Biochemist: The target is azurin from Methylobacillus flagellatus: ASNCEVNVSAGDSMAFNTRSIDIPKSCKEFTVNFAHTGTASKAGMGHNWVLARSADVNDLAKAGVEAGIDKNFIPPNDPRVLAYTPLVGGGEKTSVTFKPSILKDGESYSFYCSFAFHSFMMRGTVKLVD

The starting antibody Fv is: VH: QVQLQESGPGLVKPSETLSLTCTVSGFSVSYYFLHWVRQAPGKGLEWLGVILGGRLAIYNTPFTSRLTISVDTSKNQFSLKLSSVTAADTAVYYCARLYFLHLLHWGQGTLVTVSS VL: EIVLTQSPDFQSVTPKEKVTITCRASQSFKKYLHWYQQKPDQSPKLLIKHVSTLESGIPSRFSGSGSGTDFTLTINSLEAEDAATYYCQQGLEITPTFGQGTKLEIK

Structure prediction before any mutation:
Amino acid sequence: ASNCEVNVSAGDSMAFNTRSIDIPKSCKEFTVNFAHTGTASKAGMGHNWVLARSADVNDLAKAGVEAGIDKNFIPPNDPRVLAYTPLVGGGEKTSVTFKPSILKDGESYSFYCSFAFHSFMMRGTVKLVD
Amino acid sequence: QVQLQESGPGLVKPSETLSLTCTVSGFSVSYYFLHWVRQAPGKGLEWLGVILGGRLAIYNTPFTSRLTISVDTSKNQFSLKLSSVTAADTAVYYCARLYFLHLLHWGQGTLVTVSS
Amino acid sequence: EIVLTQSPDFQSVTPKEKVTITCRASQSFKKYLHWYQQKPDQSPKLLIKHVSTLESGIPSRFSGSGSGTDFTLTINSLEAEDAATYYCQQGLEITPTFGQGTKLEIK
Repeated sequence: ASNCEVNVSAGDSMAFNTRSIDIPKSCKEFTVNFAHTGTASKAGMGHNWVLARSADVNDLAKAGVEAGIDKNFIPPNDPRVLAYTPLVGGGEKTSVTFKPSILKDGESYSFYCSFAFHSFMMRGTVKLVD
Repeated sequence: QVQLQESGPGLVKPSETLSLTCTVSGFSVSYYFLHWVRQAPGKGLEWLGVILGGRLAIYNTPFTSRLTISVDTSKNQFSLKLSSVTAADTAVYYCARLYFLHLLHWGQGTLVTVSS
Repeated sequence: EIVLTQSPDFQSVTPKEKVTITCRASQSFKKYLHWYQQKPDQSPKLLIKHVSTLESGIPSRFSGSGSGTDFTLTINSLEAEDAATYYCQQGLEITPTFGQGTKLEIK
């Protein structure tokens, strides 16, 4: 149970507290608890946690800018978005739960912040582990 | 409230390095995307580069070999250095902040003349 | 890279005249086209954001419209103080691009 969840955070310095997340293959569900540890507003320094194949991140981030803040900078109904949290501002928390079975062995996965242009600096790896 | 102010020498000799500082108030240089834009006399706006969150700089292609943008977080300033200048680099130089997604908030501008 | 082409480059105008300036983009987008006004010896001043939203303090004679690749700035009844150079700017990408400018002068 506790190894099927992780605490991830990011603050006003535009950096996640980790560069990688290992998801045990034994997890039927996996939960990411996300916290914004800064003080800045969602509109100016919003953060979230978005899961996608690594090859899709740049195109998704660009489509996200076009989608706008009202859509959490995430293109609506895009199947390349595997899981996501809403955007949060300083002091706020959120979470997402998904099934690790959506991830395939041998594929490369990443997490990133979708807020406009943050993915240039805010991304990390996700992999399934034994 | 939010202010950006360019400073630096108004005259630079050819082949030397043009060095400018933008002093900001009302926000932290580490929290935003900060741009340099210039305008030659009688010409349009030319984007030079941006520094993201005080860490990652992206430069306009013609300037990649001559331009450095950097940040001093302790002074809340960011800077431009342009090496090997010629008369073609004479311009008004503006610093600007990316605000609310895609808006630019401009400094007052400072004229730099490249002349012997 | 998104290239913005304005038309016209220059226009001599008369007070009270309706003036239209166009900005054509090399790629289609919806929201992040902005207009700036620049008077001599001044920095650019934001006039219209997000295609059609007037910035606070901007007179209602200014309006913006457009979508896709074609965007328009309109001055409905020109005032002498509107003599300036106007620039469009795209904000969709981290590397902004500007139109080449449209200079309006009073006849």

Structural biologist: All structures here are generated by a model, and the effects on binding are predicted from them, not measured.

Biochemist: Numbering sequentially along each chain, with H: for heavy, L: for light and no prefix for azurin, the first mutation is L:L92→V. The leucine rests against V65 and E66. What happens?

Structural biologist: Predicted binding is essentially unchanged, so the starting sequence remains the working design. Valine only grazes V65, E66 and F117, and the salt bridge from L:E93 to K62 is lost. New heavy-chain contacts, including H:H102 with V65, may compensate.

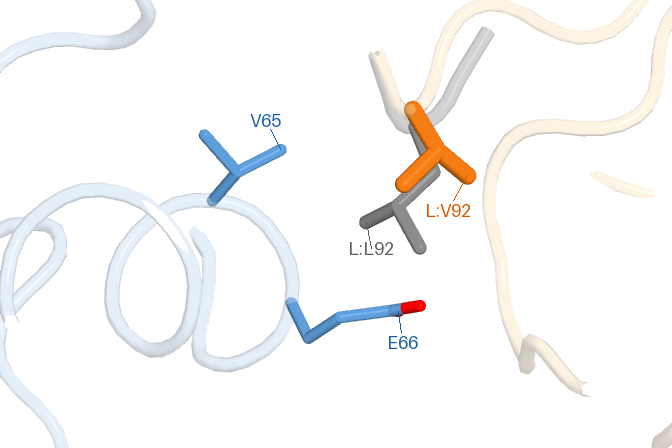
L:L92→V beside V65 and E66, with the old side chain gray, the new one orange and target residues blue. In every panel, a dashed line is a polar contact in that particular model; the discussion ignores those that don't recur across predictions.

Biochemist: What about L:F29→N? That phenylalanine just brushes E66.

Structural biologist: Predicted affinity is about the same, and phenylalanine stays. Asparagine makes no lasting contact with azurin, which suggests this side chain contributes little directly.

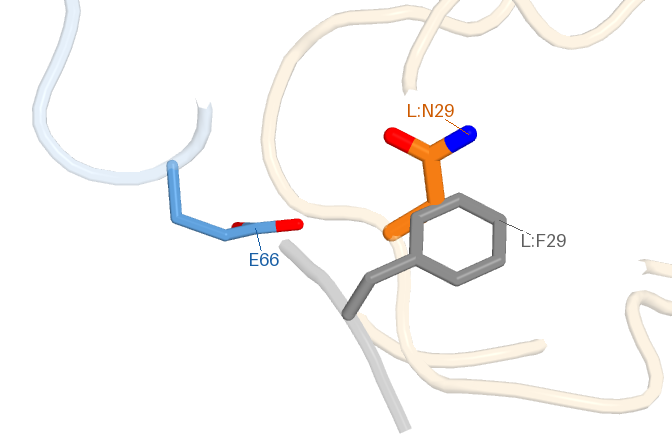
L:F29→N, shown with E66.

Biochemist: H:Y31 lies against D12. How does H:Y31→F fare?

Structural biologist: The model sees no real difference, so the mutation is dropped. Phenylalanine meets D12 and S13. The ring apparently suffices against this target loop, without the hydroxyl.

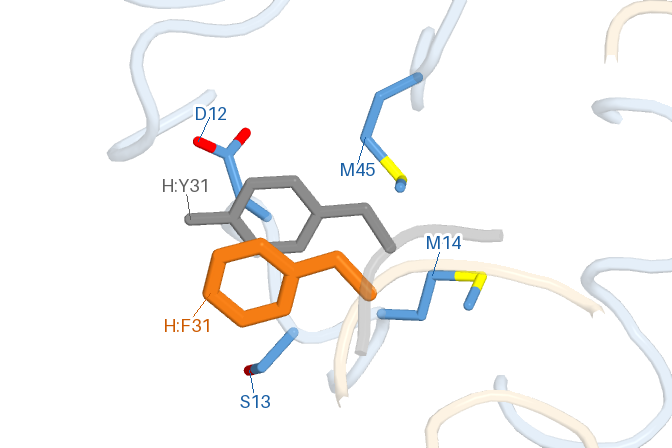
H:Y31→F with D12, S13, M14 and M45.

Biochemist: H:G53→F puts a ring where glycine makes only glancing contact with M14 and M121. What follows?

Structural biologist: Predicted binding holds level, and we keep glycine. The ring settles against S13, M14, M45 and M121, but H:Y31 loses D12 and H:L56 loses M121. It may be trading existing contacts for new ones.

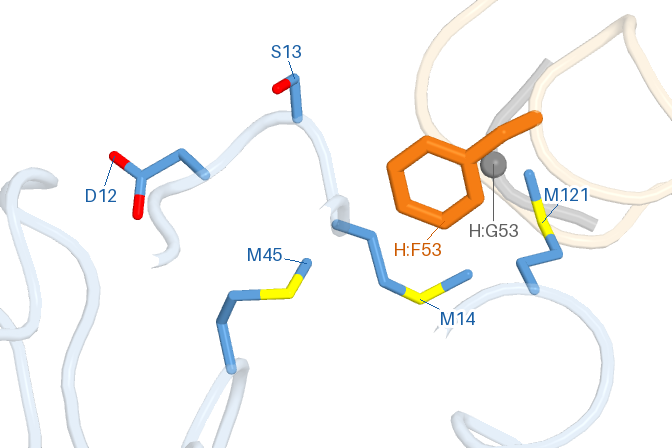
H:G53→F among D12, S13, M14, M45 and M121.

Biochemist: And H:L52→M, where leucine sits against F120 and M121?

Structural biologist: Predicted affinity is slightly higher, and this variant becomes the working design. Methionine touches the same helical residues, while H:R55 gains contact with M121 and H:L101 with A116. A flexible, unbranched side chain may fit this hydrophobic patch a little more easily in this background.

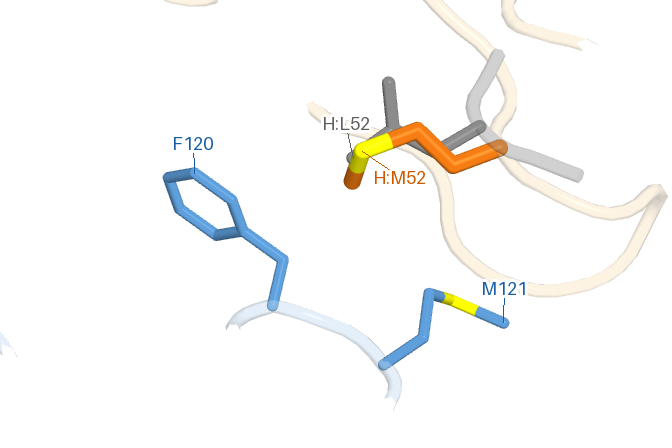
H:L52→M beside F120 and M121.

Biochemist: With that methionine against F120 and M121, what does H:M52→R do?

Structural biologist: It is predicted to diminish binding greatly, so methionine stays. Arginine hydrogen-bonds to the S13 backbone and contacts M14 and M121, but leaves F120. Meanwhile, H:R55 loses its hydrogen bonds to the backbone of S13 and M14. The new arginine probably competes with its neighbour for that loop, while bringing charge into a nonpolar patch.

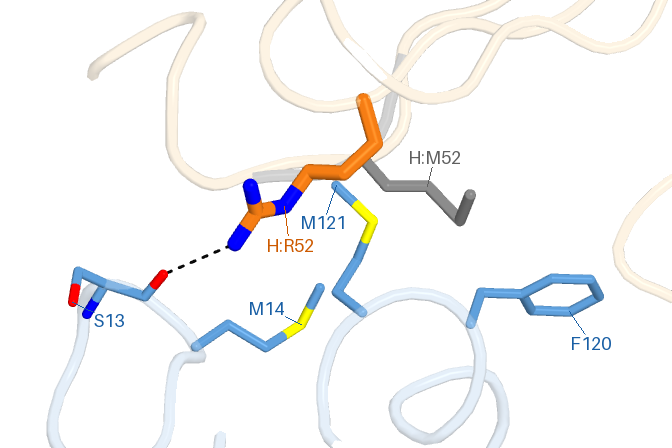
H:M52→R with S13, M14, F120 and M121.

Biochemist: In CDR-H3, H:F100 only skims A43. What comes of H:F100→G?

Structural biologist: Predicted binding is improved, and the mutation joins the working design. Glycine itself has just faint contact with A43, G44 and F115. However, H:Y99 now hydrogen-bonds to S41 and H:Y32 meets M45, although H:L101 loses F117 and L:L92 loses V65. My inference is that removing the bulky ring, or freeing the backbone, lets nearby residues sit more favorably.

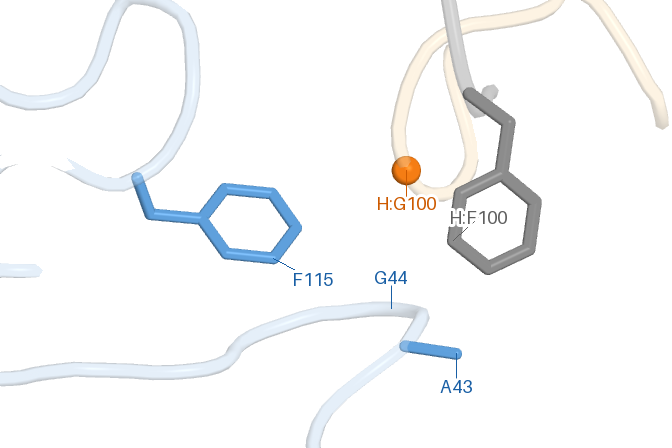
H:F100→G near A43, G44 and F115.

Biochemist: L:Y32 leans on V65 and hydrogen-bonds to its backbone. What about L:Y32→T?

Structural biologist: That is predicted to boost binding, and it is carried forward. Threonine contacts V65 and E66, and hydrogen-bonds to E66 through both its side chain and its backbone. The backbones of L:K30 and L:K31 also bond to E66, and H:L101 regains F117. The shorter residue likely lets CDR-L1 draw close to this helix, where hydroxyl and backbone amide groups would suit a glutamate.

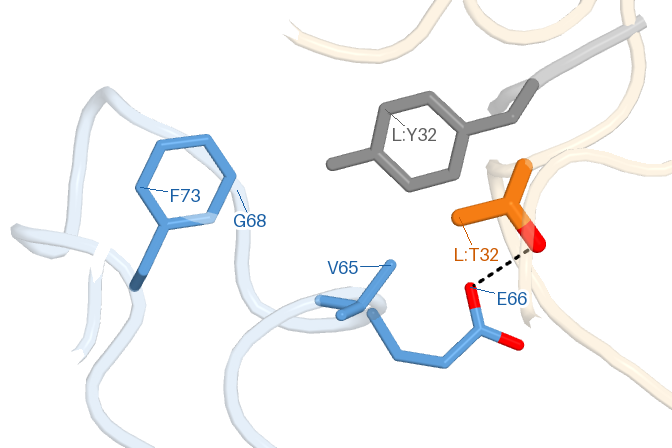
L:Y32→T with V65, E66, G68 and F73.

Biochemist: H:M52 still touches F120 and M121. What does the reversal, H:M52→L, do in this background?

Structural biologist: Predicted affinity hardly moves, so the working design retains methionine. Leucine reaches the same partners. Methionine's earlier edge was slight and may depend on its surroundings; either hydrophobic residue seems to suit the position.

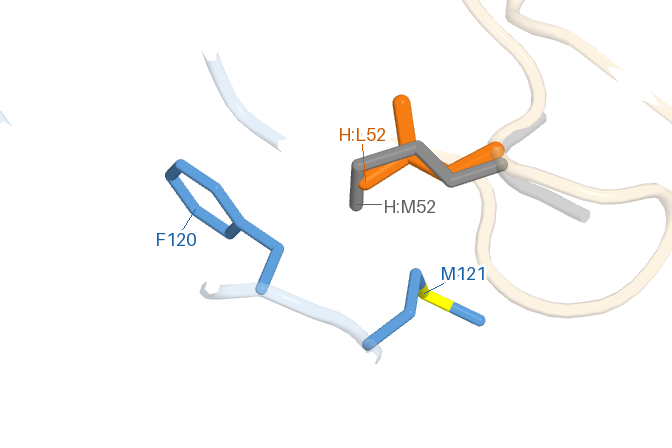
H:M52→L beside F120 and M121.

Biochemist: Next is H:L98→E, replacing a leucine that presses against F117.

Structural biologist: By the model, this variant is far less likely to bind, and it is set aside. Glutamate scarcely reaches F117, while H:F33 loses H118, H:M52 loses M121 and L:K31 loses its backbone bond to E66. Burying a carboxylate beside an aromatic ring probably strips away water without supplying a polar partner in return.

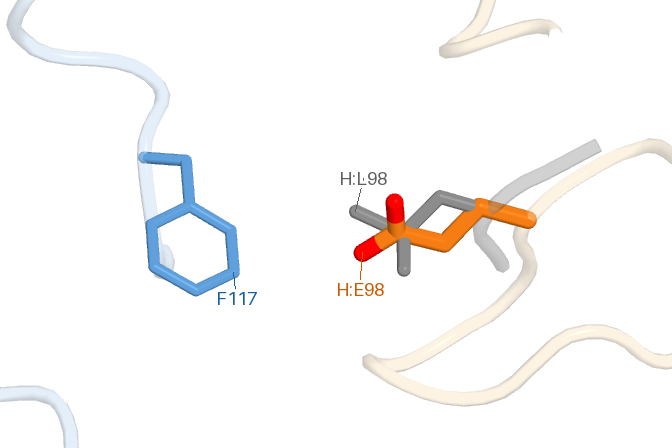
H:L98→E beside F117.

Biochemist: L:I94 nestles against F117 and F120. How does L:I94→L compare?

Structural biologist: Predicted binding is about equal, and isoleucine remains. Leucine contacts both rings, though H:L101 loses F117. An aliphatic side chain of the same size seems to serve despite its different branching.

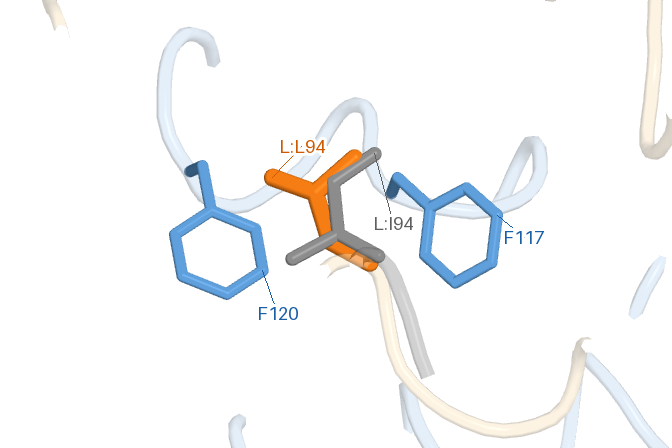
L:I94→L with F117 and F120.

Biochemist: And H:L101→V? The leucine touches F73, A116 and F117.

Structural biologist: There is no appreciable shift in predicted affinity, so leucine is kept. Valine holds only F73, while H:Y32 picks up G44 and H:Y99 picks up A43. Either those gains offset the shorter reach, or the lost contacts matter little.

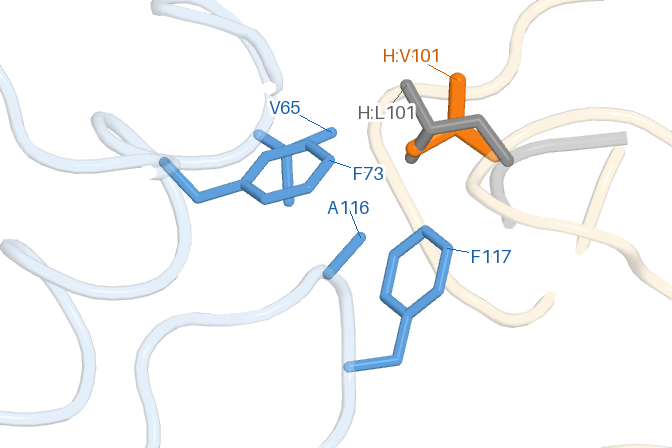
H:L101→V among V65, F73, A116 and F117.

Biochemist: L:F29→E places an acid where phenylalanine lightly brushes E66. What is the result?

Structural biologist: Predicted binding is effectively unchanged, as is the working design. Glutamate, like asparagine earlier, finds no stable partner on azurin. L:K30 gains a salt bridge to E66, perhaps balancing the backbone bonds to E66 that it and L:K31 lose.

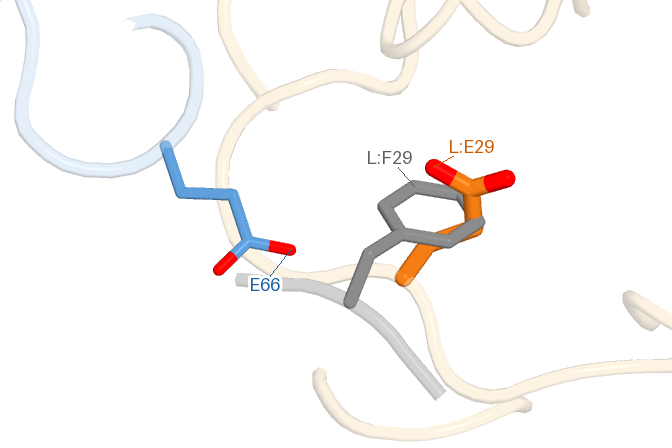
L:F29→E, shown with E66.

Biochemist: H:S30 has marginal contact with S13. What does H:S30→Q give?

Structural biologist: The variant is about as likely to bind, by the model, and serine stays. Glutamine makes no persistent target contact, so it probably faces solvent at the rim of the interface.

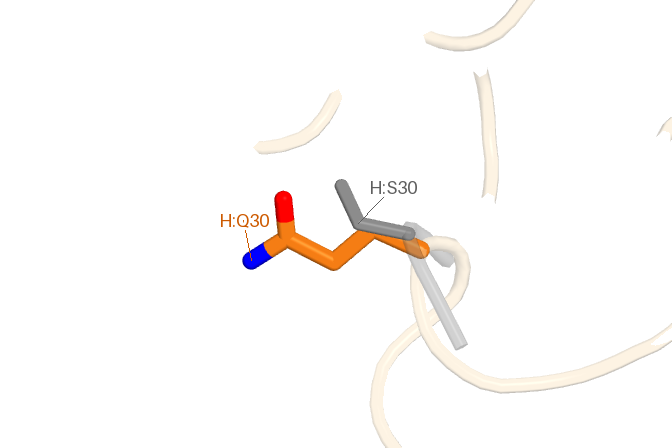
H:S30→Q, with no target residue near enough to draw.

Biochemist: What about L:I94→W, at the isoleucine touching F117 and F120?

Structural biologist: Predicted affinity is lower, so isoleucine is retained. Tryptophan still meets both rings, but H:M52 loses F120 and M121, and H:F33 loses H118. Since leucine is tolerated here, size is the likely problem: the indole may push the heavy chain off the neighbouring helix.

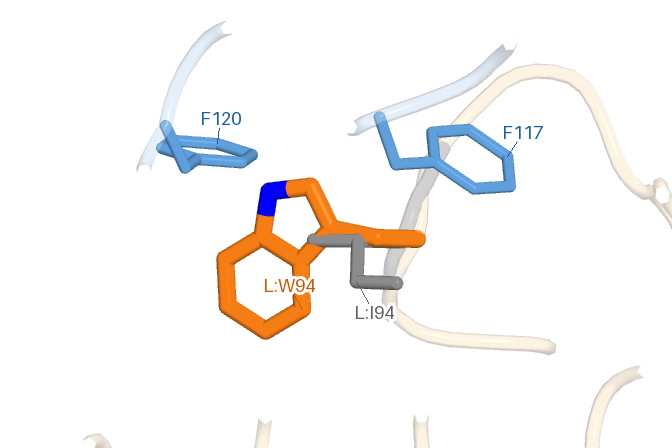
L:I94→W with F117 and F120.

Biochemist: Which design comes out best overall?

Structural biologist: The one carrying H:L52→M, H:F100→G and L:Y32→T. Its predicted affinity is far higher than the starting design's, and its interface is modelled with confidence. Its sequence is: VH: QVQLQESGPGLVKPSETLSLTCTVSGFSVSYYFLHWVRQAPGKGLEWLGVIMGGRLAIYNTPFTSRLTISVDTSKNQFSLKLSSVTAADTAVYYCARLYGLHLLHWGQGTLVTVSS VL: EIVLTQSPDFQSVTPKEKVTITCRASQSFKKTLHWYQQKPDQSPKLLIKHVSTLESGIPSRFSGSGSGTDFTLTINSLEAEDAATYYCQQGLEITPTFGQGTKLEIK

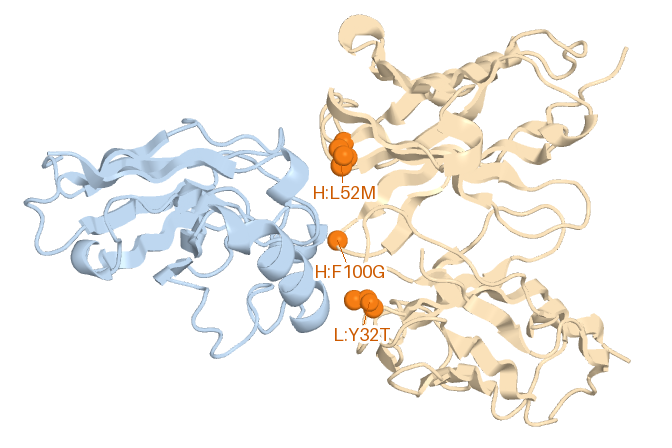
The whole final complex, with azurin pale blue, the binder pale orange and side chains that differ from the start as orange spheres.

Biochemist: So what does this target want from a binder?

Structural biologist: The predictions favor nonpolar cover over M14, F117, F120 and M121. That means an aliphatic residue like H:L98 against F117, methionine or leucine at H:52, and isoleucine or leucine at L:94. The ring of H:F33, along with H:L56 and H:I58, completes that cover in the model, though no variant tests them.

Around this patch, they favor loops that can approach and form hydrogen bonds. A small hydroxyl-bearing residue, threonine, at L:32 goes with CDR-L1 gripping E66, and glycine at H:100 goes with H:Y99 reaching S41. H:R55 bonds to the backbone of S13 and M14, and L:E93 pairs with K62, although some variants lose that salt bridge without a predicted penalty. Positions L:29, L:92, H:30, H:31, H:53 and H:101 tolerate the substitutions tried, with no clear gain.

The predictions argue against charge in the hydrophobic patch, as with arginine at H:52 or glutamate at H:98, and against a side chain as bulky as tryptophan at L:94, which keeps its own contacts while its neighbours lose theirs.